Side-chain changes in a minibinder against an IolG-like protein

The target sequence comes from a putative myo-inositol 2-dehydrogenase (IolG-like) of Enterobacteriaceae: MKKLRCGVIGLGRVGKMHVENMYLLPQLDIICAADYFIEEMSDWLYSVNIISGYKNYQELLQRDDIEAVFIFTSTDMHEEIVTAAAQAGKHIFCEKPLSMNEDEQASMAVLRKVKEKGGDAAGCL

The starting design is a 79-residue minibinder: MKDFISEEEIKKLKELGFEEVEVEKKEIVDKFAEFLVQNGKEIPSGIFILFDDGKPRVYVFVFYKDGDNIEVKSFLLKN

Structure prediction before any mutation:
């Protein structure tokens, strides 16, 4: 099977829009999703063929069958979630504009820490 | 000059420690790129952390259309 097995973190309006564009792509298999309000989304999850929903994104990251995660949360959550996903050894896509703002130094510190301390799936970060 | 990355943005990436490279995990990158093009959205950029032999590599990918093809410029965080 050639599909990339992935999870999605963040199902606000933008996150739902991305998932609705993604779930029919033959290259992707969106196995699960996480959002704090997931319990209010059962019908929507069914409509896009997502079997498992988690309120806590860390439960999603614990799955061994997830190779990659898409992070569609608000920007203030990116540092926390990117760090956790990297510690779980997942491929990460995090939508972030190239025109970095005042927070770019903090973001770069996290990314360098991930790069330097990555190497063990057991969470060297 | 392409609309999605300017010389100024390339200079900023180099100042942040990125170096332009050929992407090593093109299959994964191509899967993400097909999603974005099929939705008619402007070509995005993003931070990708790809694990190779258990080690993370931090990339910035810039995707753009060249005719019917999707092209990518890849920048790897060196330091």
């Amino acid at each position: 099977m050639k599909k990339l097995r992935c999870g999605v973190i963040g199902l606000g309006r933008v996150g739902k829009m991305h998932v609705e564009n993604m779930y029919l792509l033959p290259q992707l298999d969106i196995i699960c999703a996480a959002d704090y309000f997931i319990e209010e989304m059962s019908d929507w999850l069914y409509s896009v063929n997502i079997i498992s929903g988690y309120k806590n994104y860390q439960e999603l990251l614990q799955r061994d069958d997830i190779e990659a995660v898409f992070i569609f949360t608000s920007t203030d959550m990116h540092e926390e979630i990117v760090t956790a996903a990297a510690q779980a050894g997942k491929h990460i896509f995090c939508e972030k504009p190239l025109s970095m703002n005042e927070d770019e130094q903090a973001s770069m510190a996290v990314l360098r820490k991930v790069k330097e301390k990555g190497g063990d799936a057991a969470g060297c970060l | 000059m392409k609309d999605f990355i300017s010389e100024e943005e390339i200079k900023k990436l180099k100042e942040l420690g990125f170096e332009e490279v050929e992407v090593e995990k093109k299959e994964i990158v191509d899967k993400f790129a097909e999603f974005l093009v099929q939705n008619g959205k402007e070509i995005p950029s993003g931070i990708f952390i790809l694990f190779d032999d258990g080690k993370p590599r931090v990339y910035v990918f810039v995707f753009y259309k060249d005719g019917d093809n999707i092209e990518v410029k890849s920048f790897l965080l060196k330091n």

All structures and outcomes here are computed predictions, and none has been measured.

The binder's second strand pairs with a target strand, binder Ile47 and Ile49 forming backbone hydrogen bonds to target Cys94 and Ile92. The binder's second helix lies against target Leu4, His18, Met22, Gln27, Phe70 and Phe93. Its first helix and other strands meet the target helix bearing Met108, Leu111 and Lys115. Each trial is compared with the working design, initially the starting sequence.

Trial 1. If F51Y+G54Q were made, would binding to the target suffer?

Prediction: Yes, binding would suffer. Binder Phe51, on the second strand, rests against target Ala86, Gly89 and Lys90, while binder loop residue Gly54 grazes target Gly118. The variant cannot be placed reliably, so contacts cannot say whether the added hydroxyl or the lost glycine matters. Both changes are dropped.

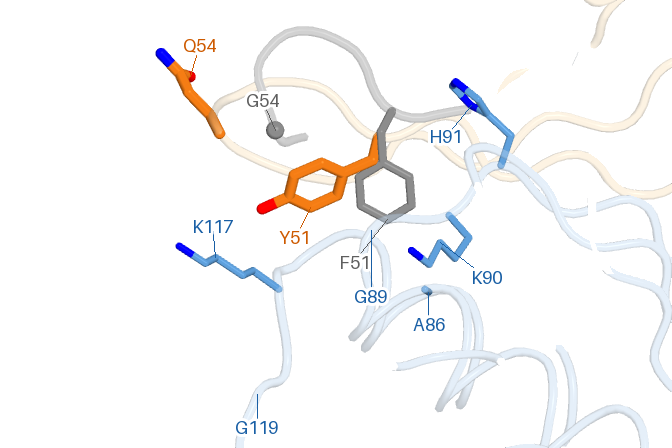
F51Y+G54Q with target Ala86, Gly89, Lys90 and His91, showing old side chains in gray, new ones in orange and target residues in blue. Here and below, any dashes link polar atoms that lie close in one sampled model; some don't hold up in repeat predictions, and the text doesn't count them.

Trial 2. Is L13M+G54H tolerated without loss of affinity?

Prediction: No, affinity is lost. Binder Leu13, in the first helix, touches target Leu98, but the variant's contacts are uncertain. Both trials so far replace binder Gly54, suggesting that its loop may need glycine's flexibility, though neither isolates it. The working design stays.

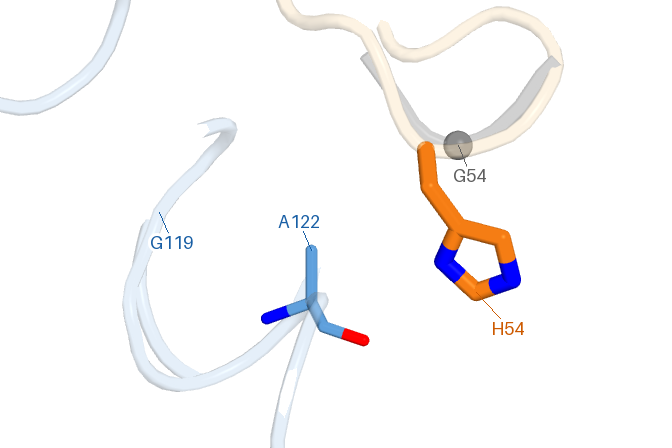
G54H with target Gly119 and Ala122.

Trial 3. Does I28L+Q38S make this a weaker binder?

Prediction: Not weaker; stronger, in fact. In the binder's second helix, Ile28 touches target His91, whereas Leu28 reaches target Leu4, plausibly a better hydrophobic match. Binder loop position 38 trades a glancing contact with target Leu25 for one with Asn21. Neither change is tested alone, and both are kept.

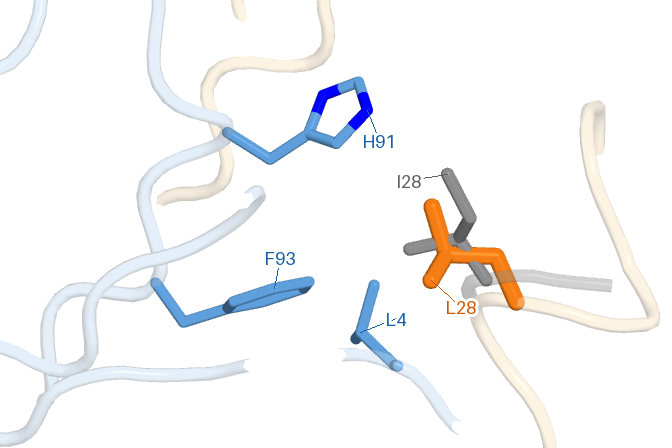
I28L with target Leu4, His91 and Phe93.

Trial 4. If N39E+F51I were made, would binding suffer?

Prediction: No, binding would actually improve. Binder loop residue Asn39 hydrogen-bonds to target Asn21, and the longer glutamate reaches target His18 too. Binder Ile51 gives up the ring's contact with target Ala86 but retains Gly89, Lys90 and the backbone bond to His91. The added polar contact may help, and the pair is carried forward.

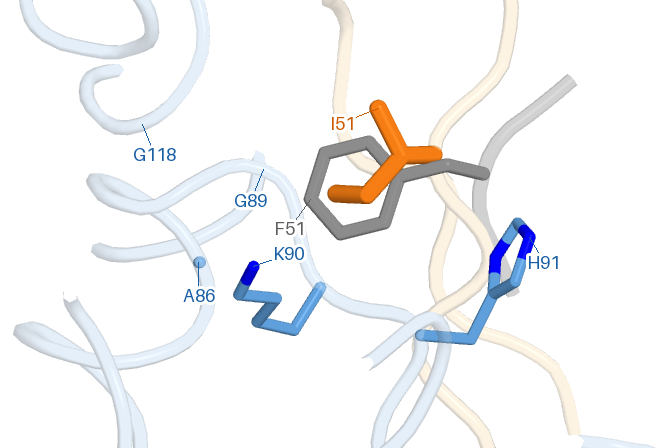
F51I with target Ala86, Gly89, Lys90 and His91.

Trial 5. Is L28T+K31I+G54N tolerated without loss of affinity?

Prediction: No, a great deal of affinity is lost. Binder Leu28 now touches target Leu4 and His91, and binder Lys31, a helical turn away, hydrogen-bonds to the backbone of target Lys2. Binder Gly54 has no lasting contact. No dependable complex emerges, but threonine offers less hydrophobic surface and isoleucine's side chain cannot donate that bond. The set is discarded.

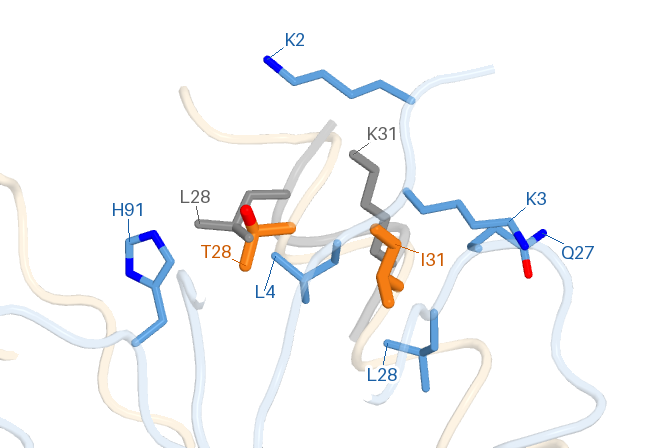
L28T+K31I with target Lys2, Leu4, Gln27 and His91.

Trial 6. Might L16G+K41M+P56F make this a weaker binder?

Prediction: Yes, a far weaker binder. Binder Leu16 covers target Met108, binder Pro56 on the third strand fits against target Val114 and Gly118, and binder loop residue Lys41 has no steady partner. The variant's placement is unresolved. Glycine may loosen the first helix, and phenylalanine may crowd the target. None is kept.

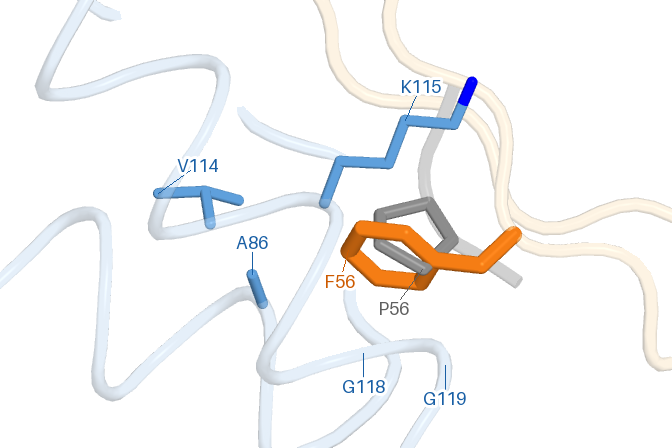
P56F with target Val114, Lys115 and Gly118.

Trial 7. If L36M were made, would binding suffer?

Prediction: No, it would improve. This position in the binder's second helix touches target Phe93 both before and after, while binder Phe32 loses its contact with that ring. Flexible, sulfur-bearing methionine often suits aromatic neighbors and may fit better here, although the contacts alone do not explain the gain. Met36 joins the working design.

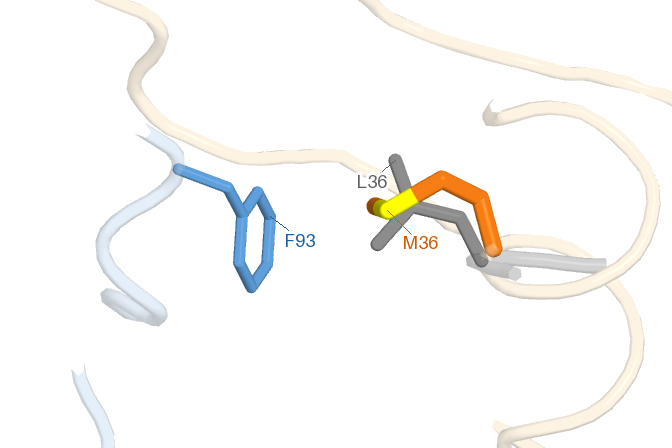
L36M with target Phe93.

Trial 8. Is P44S+V62I+L77Y tolerated without loss of affinity?

Prediction: Yes, and affinity even improves. Binder strand positions 44 and 62 make no consistent target contact in either form. On the binder's fourth strand, Tyr77 retains leucine's contacts with target Met108 and Lys115 but loses Leu111 and Arg112. Binder Glu39 leaves target His18 and settles against Met17 and Asn21. These exchanges reveal no clear cause. All three changes are carried forward.

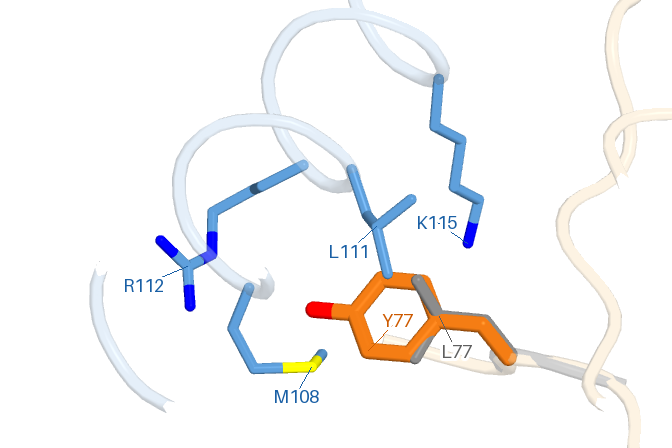
L77Y with target Met108, Leu111, Arg112 and Lys115.

Trial 9. Does K31T+I47F+I51E make this a weaker binder?

Prediction: Yes, much weaker. Binder Thr31 lacks lysine's hydrogen bond to target Lys2. Binder Glu51 keeps its backbone bond but stops packing against target Lys90 and His91. Binder Phe47 adds target Ser107 and Met108 to isoleucine's partners, Lys96 and Leu111, yet the extra contact apparently does not compensate. The working design stands.

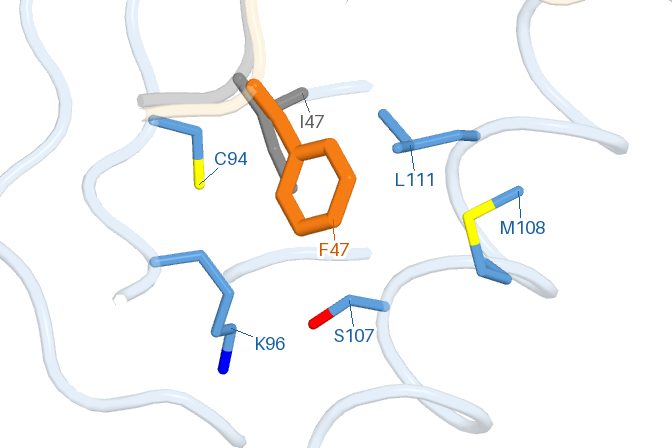
I47F with target Cys94, Lys96, Ser107, Met108 and Leu111.

Trial 10. If K31E+Y77L were made, would binding suffer?

Prediction: Yes, it would suffer greatly. Binder Glu31 still touches target Leu4 but loses Gln27 and the bond to Lys2, as expected of a carboxylate that cannot donate to a backbone carbonyl. Binder Leu77 regains target Leu111. Since earlier working designs carry that leucine, K31E is the likelier cause. Both are dropped.

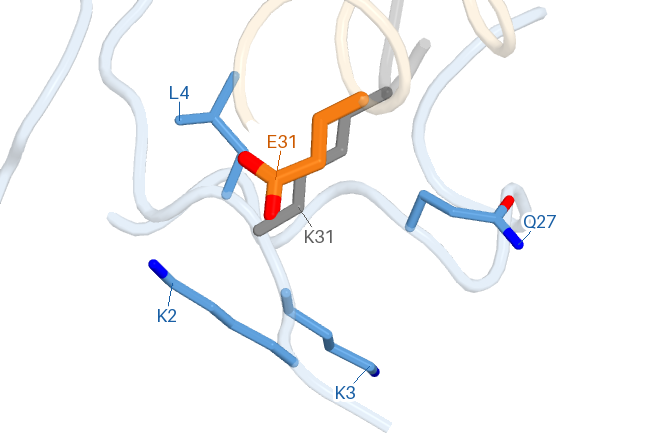
K31E with target Lys2, Leu4 and Gln27.

Trial 11. Is F35V+G46W tolerated without loss of affinity?

Prediction: No, affinity falls sharply. Binder Phe35, in the second helix, nestles among target His18, Met22, Phe70, Phe72 and Phe93, whereas valine reaches only Met22 and Leu25. On the binder's second strand, Trp46 presses against target Phe72, Phe93, Cys94 and Glu95, where glycine only skims the surface. Binder Lys31 also loses its hydrogen bond. An underfilled pocket, added bulk or both may unsettle the helix, and neither change is retained.

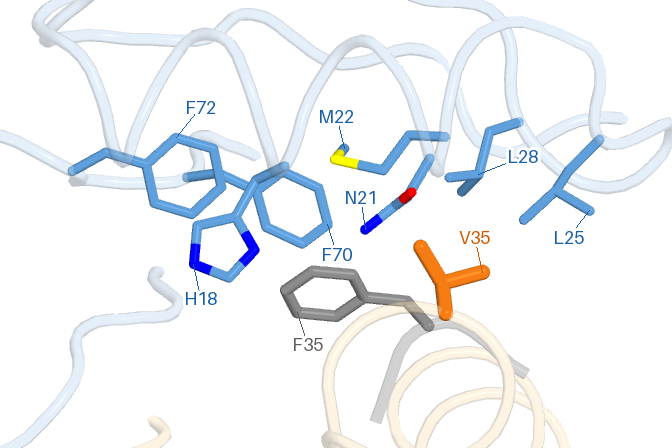
F35V with target His18, Met22, Leu25, Phe70 and Phe72.

Trial 12. Might E9M+M36D+N79L make this a weaker binder?

Prediction: Yes, far weaker. Binder Glu9, in the first helix, has no stable partner, and the binder's terminal Asn79 only brushes target Lys115. The variant yields no trustworthy arrangement, but replacing binder Met36 with a charged aspartate beside target Phe93 seems the most costly part. The set is left behind.

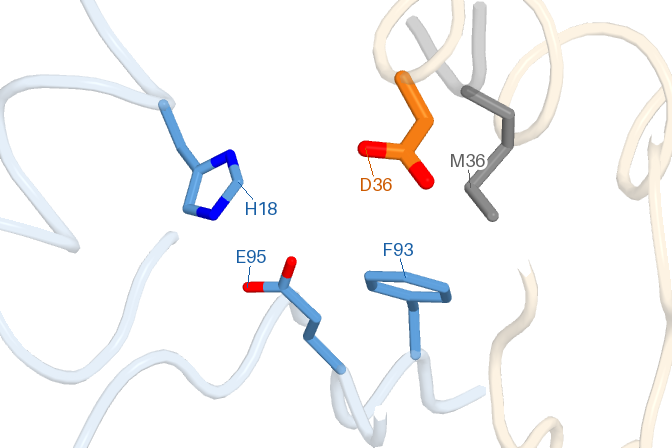
M36D with target His18, Phe93 and Glu95.

Trial 13. If E39N+I47V+P56R were made, would binding suffer?

Prediction: Yes, severely. Binder Asn39 bonds to target His18 in place of Asn21. Binder Val47 preserves strand pairing but loses target Lys96 and Leu111, and binder Arg56 leaves target Val114 and Gly118 to graze Gly119. The whole binder shifts, perhaps because several supports go together. The working design is unchanged.

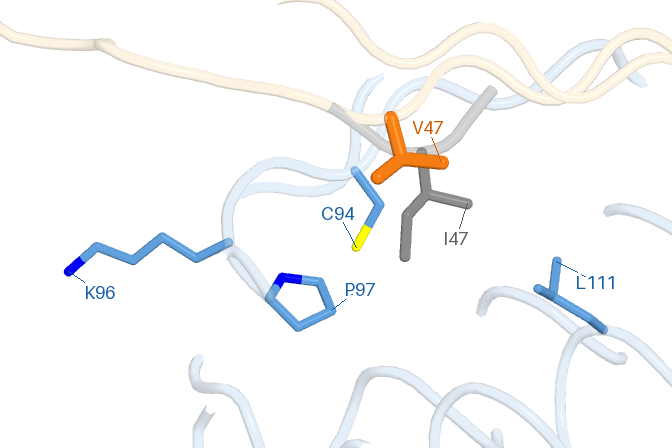
I47V with target Cys94, Lys96 and Leu111.

Trial 14. Is K31F tolerated without loss of affinity?

Prediction: No, the loss is large. Binder Phe31 still lies against target Leu4 and Gln27 but cannot hydrogen-bond to the Lys2 backbone, and binder Glu34 and Glu39 lose packing too. This single change suggests that lysine's amino group matters, consistent with the trials containing isoleucine, threonine and glutamate here. Lys31 stays.

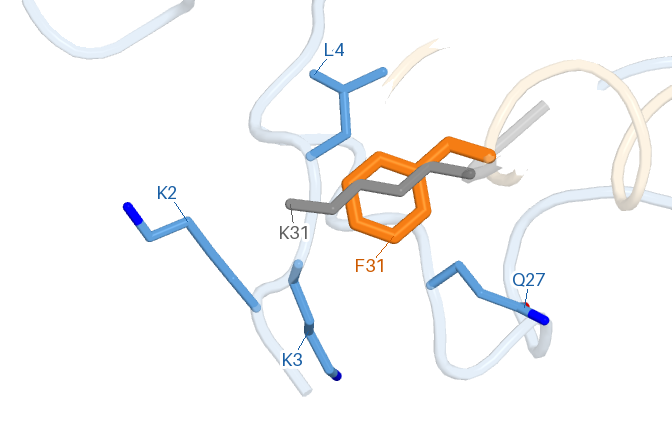
K31F with target Lys2, Leu4 and Gln27.

Trial 15. Does Y77V+N79E make this a weaker binder?

Prediction: Not weaker, just about equivalent. Binder Val77 loses target Met108 but keeps Lys115, which binder position 79 only brushes in either form. Tyrosine thus appears dispensable, unless the glutamate offsets its loss. With no clear gain, the pair is not adopted.

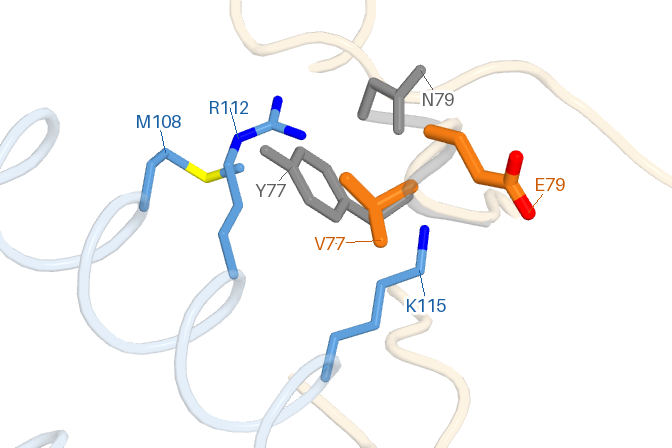
Y77V+N79E with target Met108, Arg112 and Lys115.

Trial 16. If L16E+F35S+I51D were made, would binding suffer?

Prediction: Yes, it would suffer badly. Binder Leu16 covers target Met108, binder Phe35 fills the aromatic pocket, and binder Ile51 lies along target Gly89, Lys90 and His91. The variant cannot be positioned with confidence. Polar replacements probably undermine this packing, though their shares cannot be separated. All are discarded.

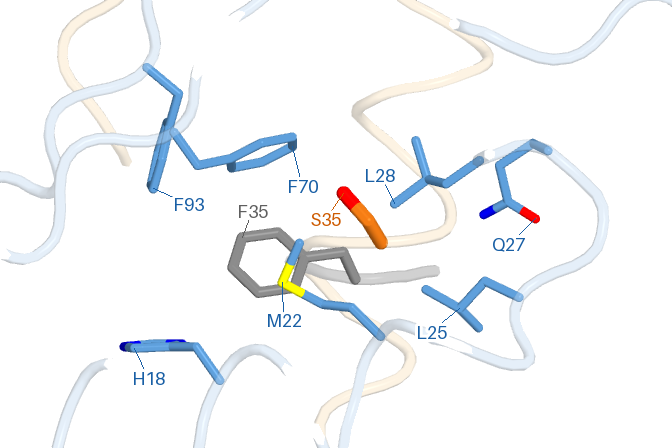
F35S with target His18, Met22, Phe70 and Phe93.

The best design carries I28L+L36M+Q38S+N39E+P44S+F51I+V62I+L77Y, has a confidently modelled interface and is predicted to bind far better than the start: MKDFISEEEIKKLKELGFEEVEVEKKELVDKFAEFMVSEGKEISSGIFILIDDGKPRVYVFIFYKDGDNIEVKSFLYKN

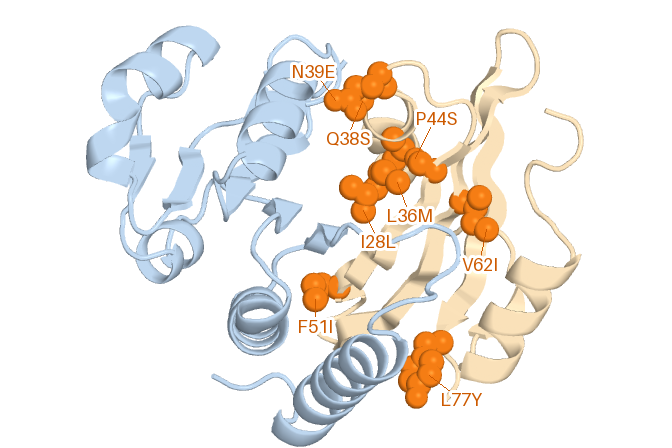
The final complex, with the target pale blue, the binder pale orange and side chains that differ from the start as orange spheres.

The predictions favor a binder strand that pairs with target Ile92 and Cys94 and carries hydrophobic side chains from positions 47 to 51, with isoleucine at both ends. In the binder's second helix, the clearest preferences come from single changes: Lys31, which bonds to the target Lys2 backbone, and Met36 against target Phe93. Grouped changes lend less direct support to binder Phe35 in the aromatic pocket, Leu28 by target Leu4, Glu39 by target Asn21, Leu16 over target Met108 and compact Pro56 against target Val114. Binder position 77 appears more permissive.

The predictions disfavor replacing binder Lys31. On the evidence of combined changes, they also disfavor shrinking or charging the binder's main hydrophobic contacts, adding bulk at its positions 46 and 56, and replacing its Gly54.